The target is a reverse transcriptase-like protein from Tissierellia, possibly a single domain of it: MIKAYLTWISTPYEGEDMEIRYRIFKDEELIVKESIFEEYTKPALCGLVSMSKLLKELEKHIKDEIVVVINDGALFEMLNGTSRTKKEEVQYLGHKVRKAIDKFYNIRIENISGNHLEIQEWSNILKP

The starting binder is a nanobody, numbered sequentially along its chain: DVQLQESGGGLVQAGGSLRLSCAASGSLSSNERRGWWRQAPGKEREFVARISGSGSTILADSVKGRFTISIDSAENTLALQMNRLKPEDTAVYYCFASLVGSYWGQGTQVTVSS

This is the structural model for those sequences.
């Protein structure tokens, strides 16, 4: 089983990079530890851009059982198709990411917001 | 809360056919992906087939051309049609739904005798 942890660190200032962090485990053994710096991304798009980068890396495991762990309700809704956003740019990118997810044999998204113990573990895994 | 229940397993001769069904109690989101896994004794569980909310299907190479996955959205049931069964298809078959949740059936035994 593949288990991936994803976060991003954004900035309110145009011209400053967003950092995307992910950690990928195979059968509880760390196989990927990565930090990617992207040019400024509007806050509403940060989660989707970050997920898109992680999905590209996960294509190596496209036939595996995959769990992606996030801590963000808005991203979770965009990924599961329940977002009510009216922003066309978010709708468009959300659609693209959901189509990328459809290439995977068995993937699920776990949102741990509201679970204190899971958030502590998630934060420790995603430290620099 | 969603519970999944498989039916249609049993004993069948090699070359025969079987149709598995999986009923869901409660509501699954239209974005949930549904599929089948199997596990033979002493082996790791193996992906069999998946259907997405859009109707896109993926089947494992070992079952392509023999198995068909489908969904009846009106009855909220998932089906696996298994044709030209081989002894190596012998396993417990599990219904699975994922994307938002992680839902498992109890499994149904399929035994293919030679």
């Amino acid at each position: 089983m593949i288990k991936a942890y994803l976060t991003w660190i954004s900035t309110p200032y145009e011209g400053e990079d967003m950092e995307i962090r992910y950690r990928i485990f195979k059968d509880e053994e760390l196989i990927v530890k990565e930090s990617i710096f992207e040019e400024y991304t509007k806050p509403a798009l940060c989660g989707l851009v970050s997920m898109s980068k992680l999905l590209k890396e996960l294509e190596k495991h496209i036939k595996d059982e995959i769990v992606v762990v996030i801590n963000d309700g808005a991203l979770f809704e965009m990924l599961n198709g329940t977002s009510r956003t009216k922003k066309e740019e978010v709708q468009y990118l959300g659609h693209k990411v959901r189509k990328a997810i459809d290439k995977f044999y068995n993937i699920r998204i776990e949102n741990i917001s509201g679970n204190h113990l899971e958030i502590q573990e998630w934060s420790n895994i995603l430290k620099p | 809360d969603v519970q999944l229940q498989e039916s249609g397993g049993g004993l069948v001769q090699a070359g025969g056919s079987l149709r598995l069904s999986c009923a869901a109690s409660g509501s699954l989101s239209s974005n949930e992906r549904r599929g089948w896994w199997r596990q033979a004794p002493g082996k790791e569980r193996e992906f069999v087939a998946r259907i997405s909310g859009s109707g896109s299907t993926i089947l494992a190479d070992s079952v392509k051309g023999r198995f068909t996955i489908s969904i009846d959205s009106a009855e909220n049931t998932l089906a696996l049609q298994m044709n030209r069964l081989k002894p190596e298809d012998t396993a417990v078959y599990y219904c699975f739904a994922s994307l938002v949740g992680s839902y498992w059936g109890q499994g149904t035994q399929v035994t293919v005798s030679s």

All structures and binding outcomes here are computed predictions, not measurements.

Given I58->Y and L99->I, the first design is expected to bind far more weakly than the starting nanobody, which remains the reference. In the reference, CDR2 residue I58 packs against target Y105, and CDR3 residue L99 forms a backbone hydrogen bond with target strand residue I109. The variant has no reliable pose, so neither edit can be singled out.

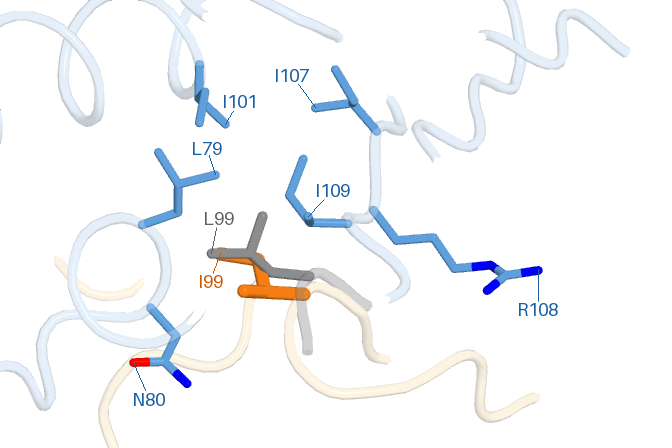
L99->I near target I101, I107 and I109, with the old side chain gray, the new one orange and target residues blue. Dashes in these pictures mark polar contacts in a single prediction; the discussion ignores those that don't recur across predictions.

The prediction for S29->R and N31->S, both in CDR1, is no real change in affinity, and the reference stands. R29 only grazes target N80 and T82. S31 keeps the hydrogen bond to the target N80 backbone but loses the packing that N31 provides.

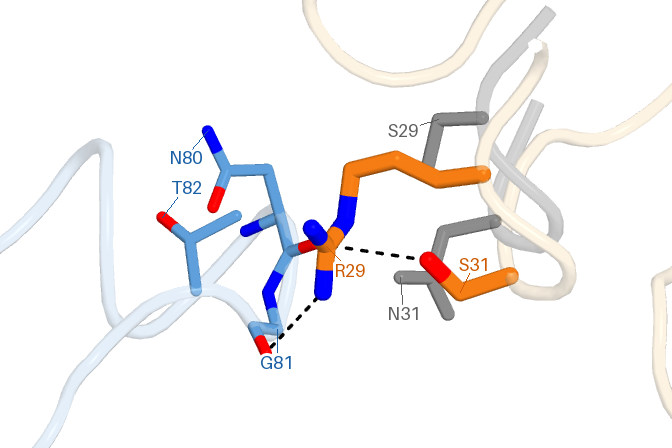
S29->R and N31->S beside target N80, G81 and T82.

With S52->N and L99->M, the binder is modelled to bind more loosely, and both edits are dropped. Reference S52, in CDR2, only brushes target D102. Methionine preserves the hydrophobic character of L99 but changes its shape; the pose is too uncertain to show whether that matters.

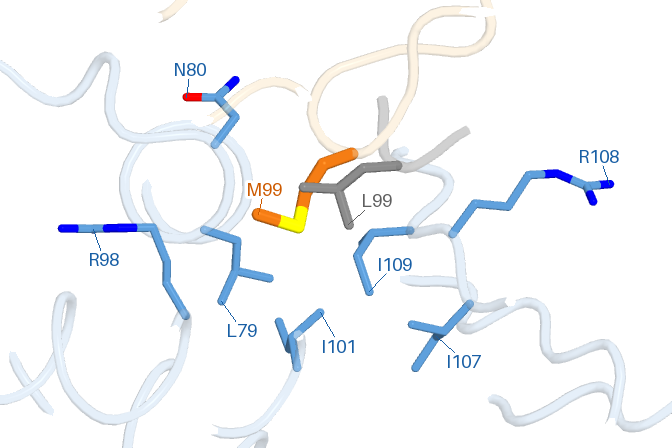
L99->M near target I101, I107 and I109.

The R50->Q, L99->D variant is predicted to bind less strongly and is set aside. Reference R50, in CDR2, hydrogen-bonds to the target D102 backbone. No dependable pose emerges, but glutamine may lack the reach for that bond, and aspartate would bring charge close to the target's isoleucines.

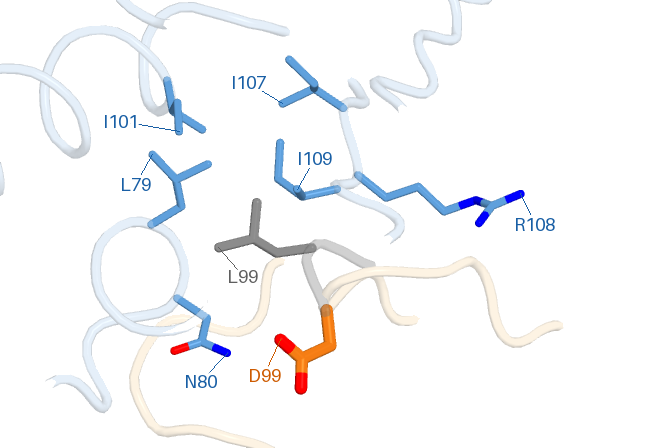
L99->D near target I101, I107 and I109.

S98->Y and V100->N, both in CDR3, leave the predicted hold on the target looser, so the reference is kept. S98 hydrogen-bonds to target N106, while V100 rests against target F76 and N80. The variant's placement is uncertain, though a polar asparagine plausibly makes a poorer partner for the F76 ring.

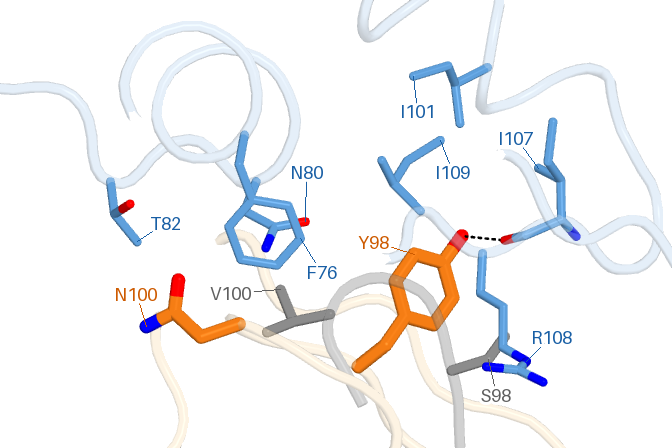
S98->Y and V100->N with target F76, N80 and I107.

Carrying S98->V and S102->E, the binder forms a weaker predicted interaction than the reference, which stays. Valine removes the hydroxyl that bonds to target N106. Glutamate could in principle pair with target R108, against which CDR3 residue S102 packs, but there is no trustworthy pose to support this.

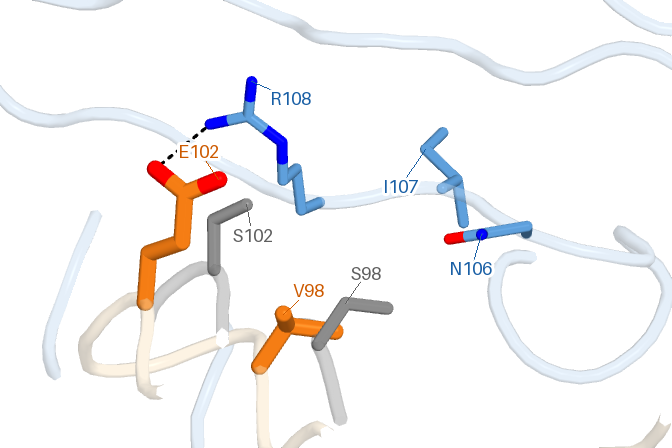
S98->V and S102->E beside target N106, I107 and R108.

Given S29->N and N31->S, the design is expected to surpass the reference in binding, and it becomes the new reference. S31 both packs on target N80 and bonds to its backbone, while N29 lightly touches target N80 and T82. The earlier design with S31 differs only in having R29, so asparagine appears preferable there, although the contacts do not show why.

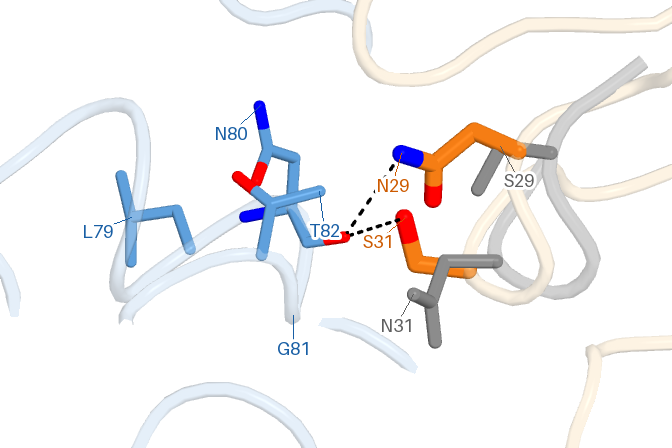
S29->N and N31->S beside target N80, G81 and T82.

For S31->N and L99->I, the prediction is a large loss in affinity, and neither is retained. Reference S31 engages target N80, and L99 now packs on target I107 alongside its backbone bond to I109. The variant cannot be placed reliably. Both designs with I99 fare very poorly, suggesting that branching next to the backbone fits badly, though each carries a second edit.

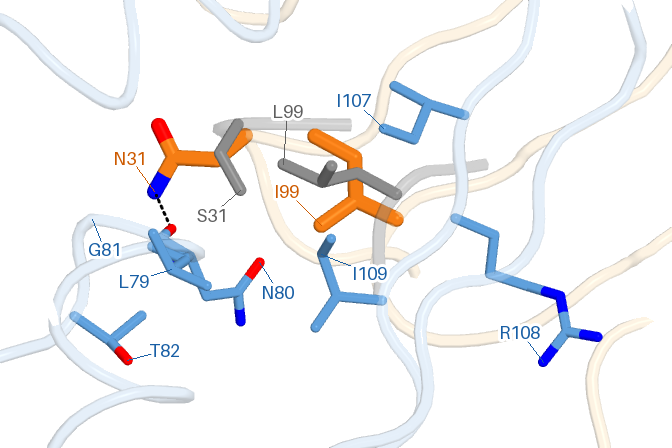
S31->N and L99->I with target N80, I107 and I109.

With S54->Y and F96->T, binding is predicted to be looser, and the reference is unchanged. CDR2 residue 54 loses its hydrogen bond to target D102, and CDR3 residue 96 its packing on target N106; neither replacement makes steady contact. Binder R33 gains a bond to the target F104 backbone, and binder R50 and S56 gain a salt bridge and a hydrogen bond, respectively, to target D102, apparently without compensating.

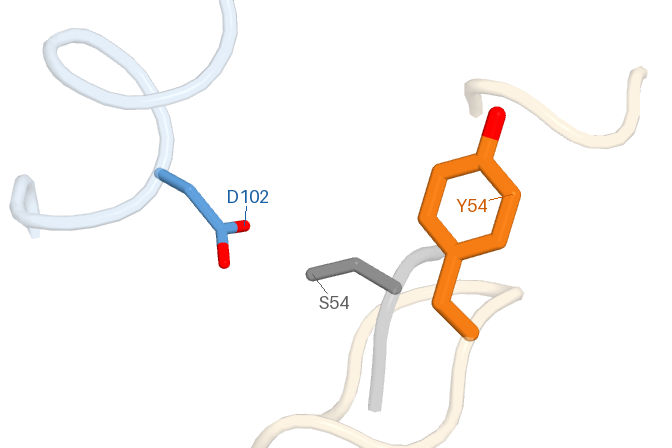
S54->Y beside target D102.

The N29->D, S98->G variant is expected to bind far less strongly and is discarded, with no clear pose. Aspartate adds charge where N29 skims target N80 and T82. Glycine removes the side-chain bond to target N106 and may make CDR3 too flexible.

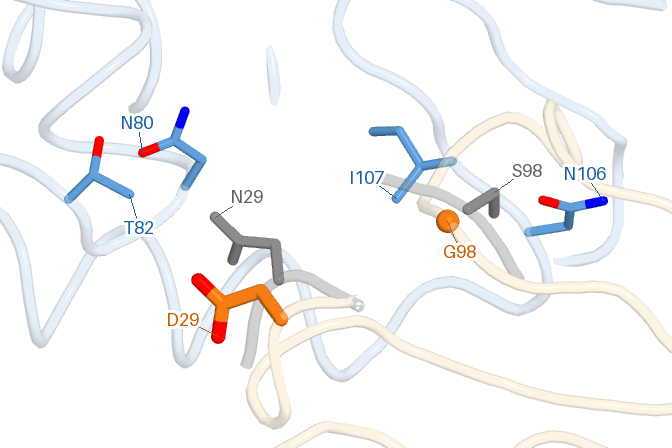
N29->D and S98->G with target N80, T82, N106 and I107.

S31->R and R33->N, both in CDR1, leave the modelled hold tighter, and this design becomes the reference. R31 gives up the hydrogen bond to target N80 but packs along target N80, G81 and R98, despite the like charge of R98. Residue 33 loses its packing, its bond to the target I101 backbone and its salt bridge with target D102, and only grazes target I107. The broader contact of R31 may outweigh these losses, but the edits are not tested separately.

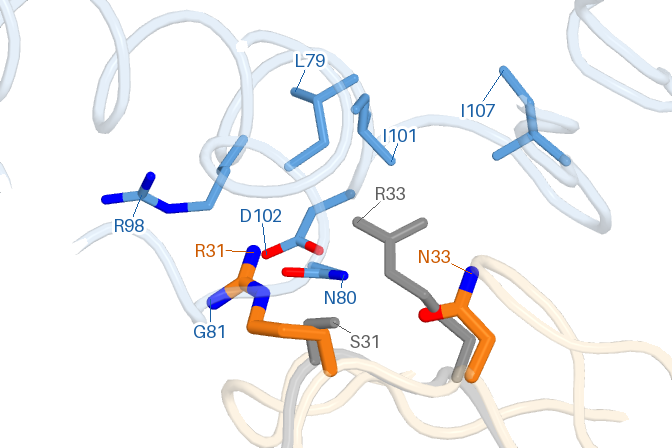
S31->R and R33->N among target N80, G81, R98, I101, D102 and I107.

Carrying S52->Y and S98->W, the binder is predicted to interact far more weakly, and the reference holds. S52 makes only slight contact with target D102, as does S98 with target N106, I107 and R108. No credible pose results; light contact need not mean there is room for an aromatic ring.

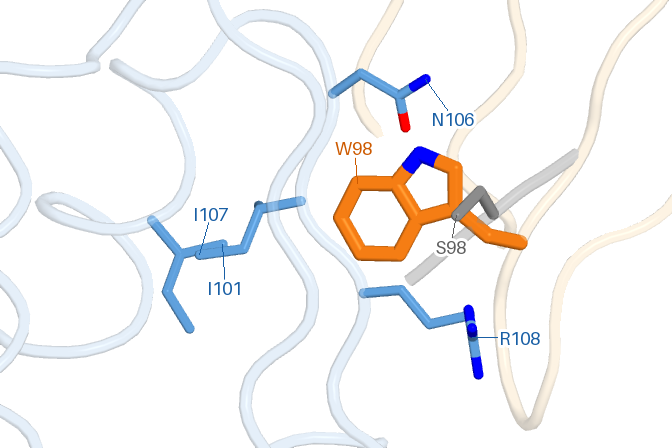
S98->W near target N106, I107 and R108.

Given N33->I and S98->L, the design is expected to fall far short of the reference in binding and is not kept. Both edits replace polar residues that skim target I107 with hydrophobic ones, and the pose becomes uncertain. Larger and smaller replacements for S98 have both fared poorly, hinting that serine's size and hydroxyl together suit this loop.

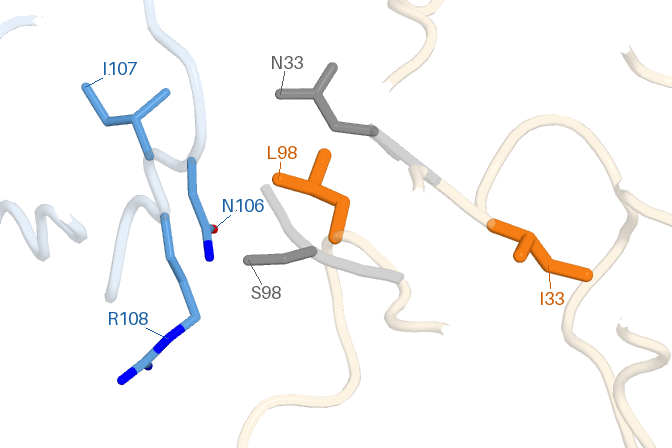
N33->I and S98->L beside target N106, I107 and R108.

The prediction for V100->F and S102->Q is a large gain in affinity, and both enter the reference. F100 keeps valine's packing on target F76 and N80 and also reaches L79, while Q102 packs on target R108 as serine does. Binder L99 adds packing on target I109, and binder R31 gains hydrogen bonds to the target M78 and L79 backbones. The ring plausibly fills this helical patch better, though Q102 may also contribute.

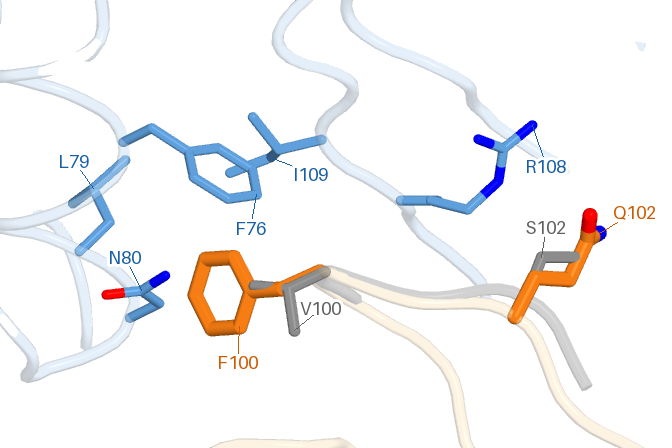
V100->F and S102->Q with target F76, L79, N80 and R108.

With R50->F and F100->I, the binder is modelled to bind much more loosely, so the reference remains. Phenylalanine cannot supply the hydrogen bonds that R50 donates to the target D102 and F104 backbones, and isoleucine offers less surface to target F76 and L79. Without a reliable pose, both explanations are tentative.

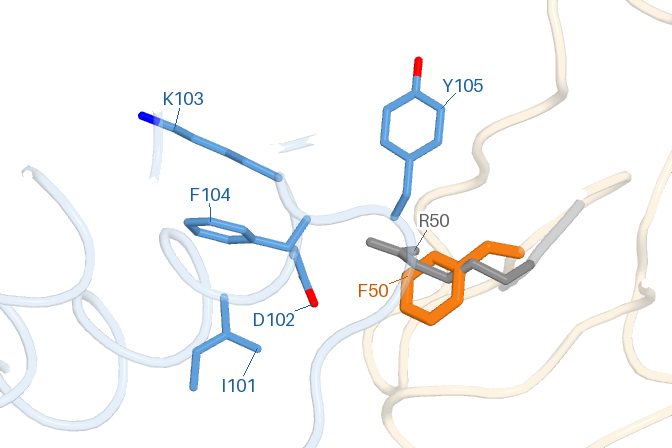
R50->F near target D102, F104 and Y105.

The L99->T, F100->A variant is predicted to bind far less strongly and is dropped. Reference L99 packs against target I101, I107 and I109, and F100 against target F76, L79 and N80. The variant's position is unresolved, but shrinking both side chains would likely strip away much of the hydrophobic contact.

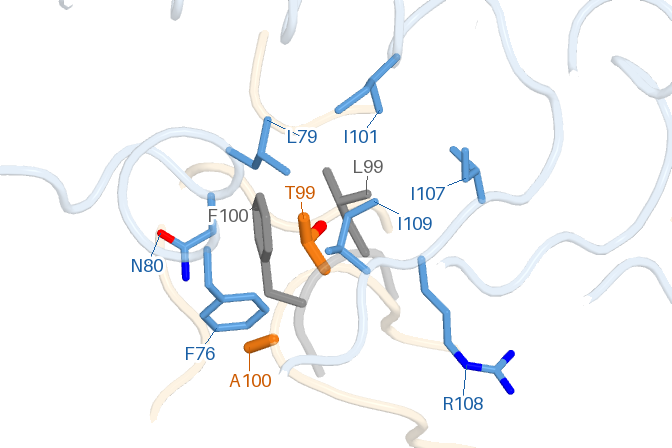
L99->T and F100->A with target F76, L79, I101, I107 and I109.

R50->K and L99->R leave the predicted hold far looser, and neither is adopted. K50 preserves both bonds to the target backbone. R99 keeps its backbone bond to target I109 and its packing on I101, and gains a salt bridge with target D102, but no longer packs on I107 or I109. Binder I58 and F100 pick up packing on target K103 and I109, respectively, while binder R31 loses its bonds to target M78 and L79. The salt bridge seems a poor exchange for these losses.

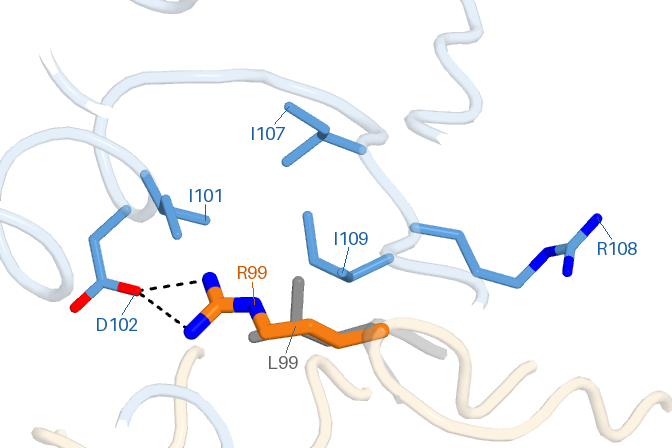
L99->R among target I101, D102, I107 and I109.

The best design overall carries S29->N, N31->R, R33->N, V100->F and S102->Q. It has a confidently modelled interface and is predicted to bind far more strongly than the starting nanobody.

Its sequence is: DVQLQESGGGLVQAGGSLRLSCAASGSLNSRENRGWWRQAPGKEREFVARISGSGSTILADSVKGRFTISIDSAENTLALQMNRLKPEDTAVYYCFASLFGQYWGQGTQVTVSS

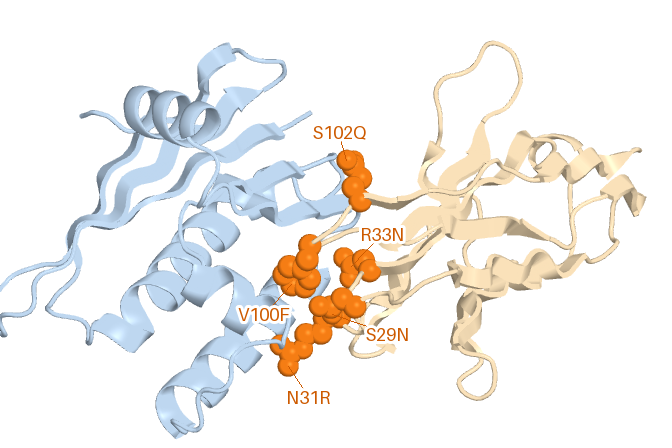
The final complex, with the target pale blue, the binder pale orange and side chains that differ from the start as orange spheres.

Against this target, the predictions favor a hydrophobic pair in CDR3: leucine at 99, packed among target I101, I107 and I109 and backbone-bonded to I109, and phenylalanine at 100, against target F76, L79 and N80. Around this pair they favor hydrogen-bond donors, with binder N29 and R31 engaging the target backbone from M78 to N80, R50 the backbone at D102 and F104, and S52 and S54 the D102 residue. In support, binder F47 and I58 pack on target Y105, W37 on N106 and Q102 on R108, while framework R45 and D61 form salt bridges with target E65 and K63.

The predictions disfavor replacing binder S98, L99 or R50, shrinking residue 100, putting aromatic rings in place of the CDR2 serines at 52 and 54, and trading hydrophobic packing for charge. Because every design carries two edits, these preferences for individual positions remain inferences.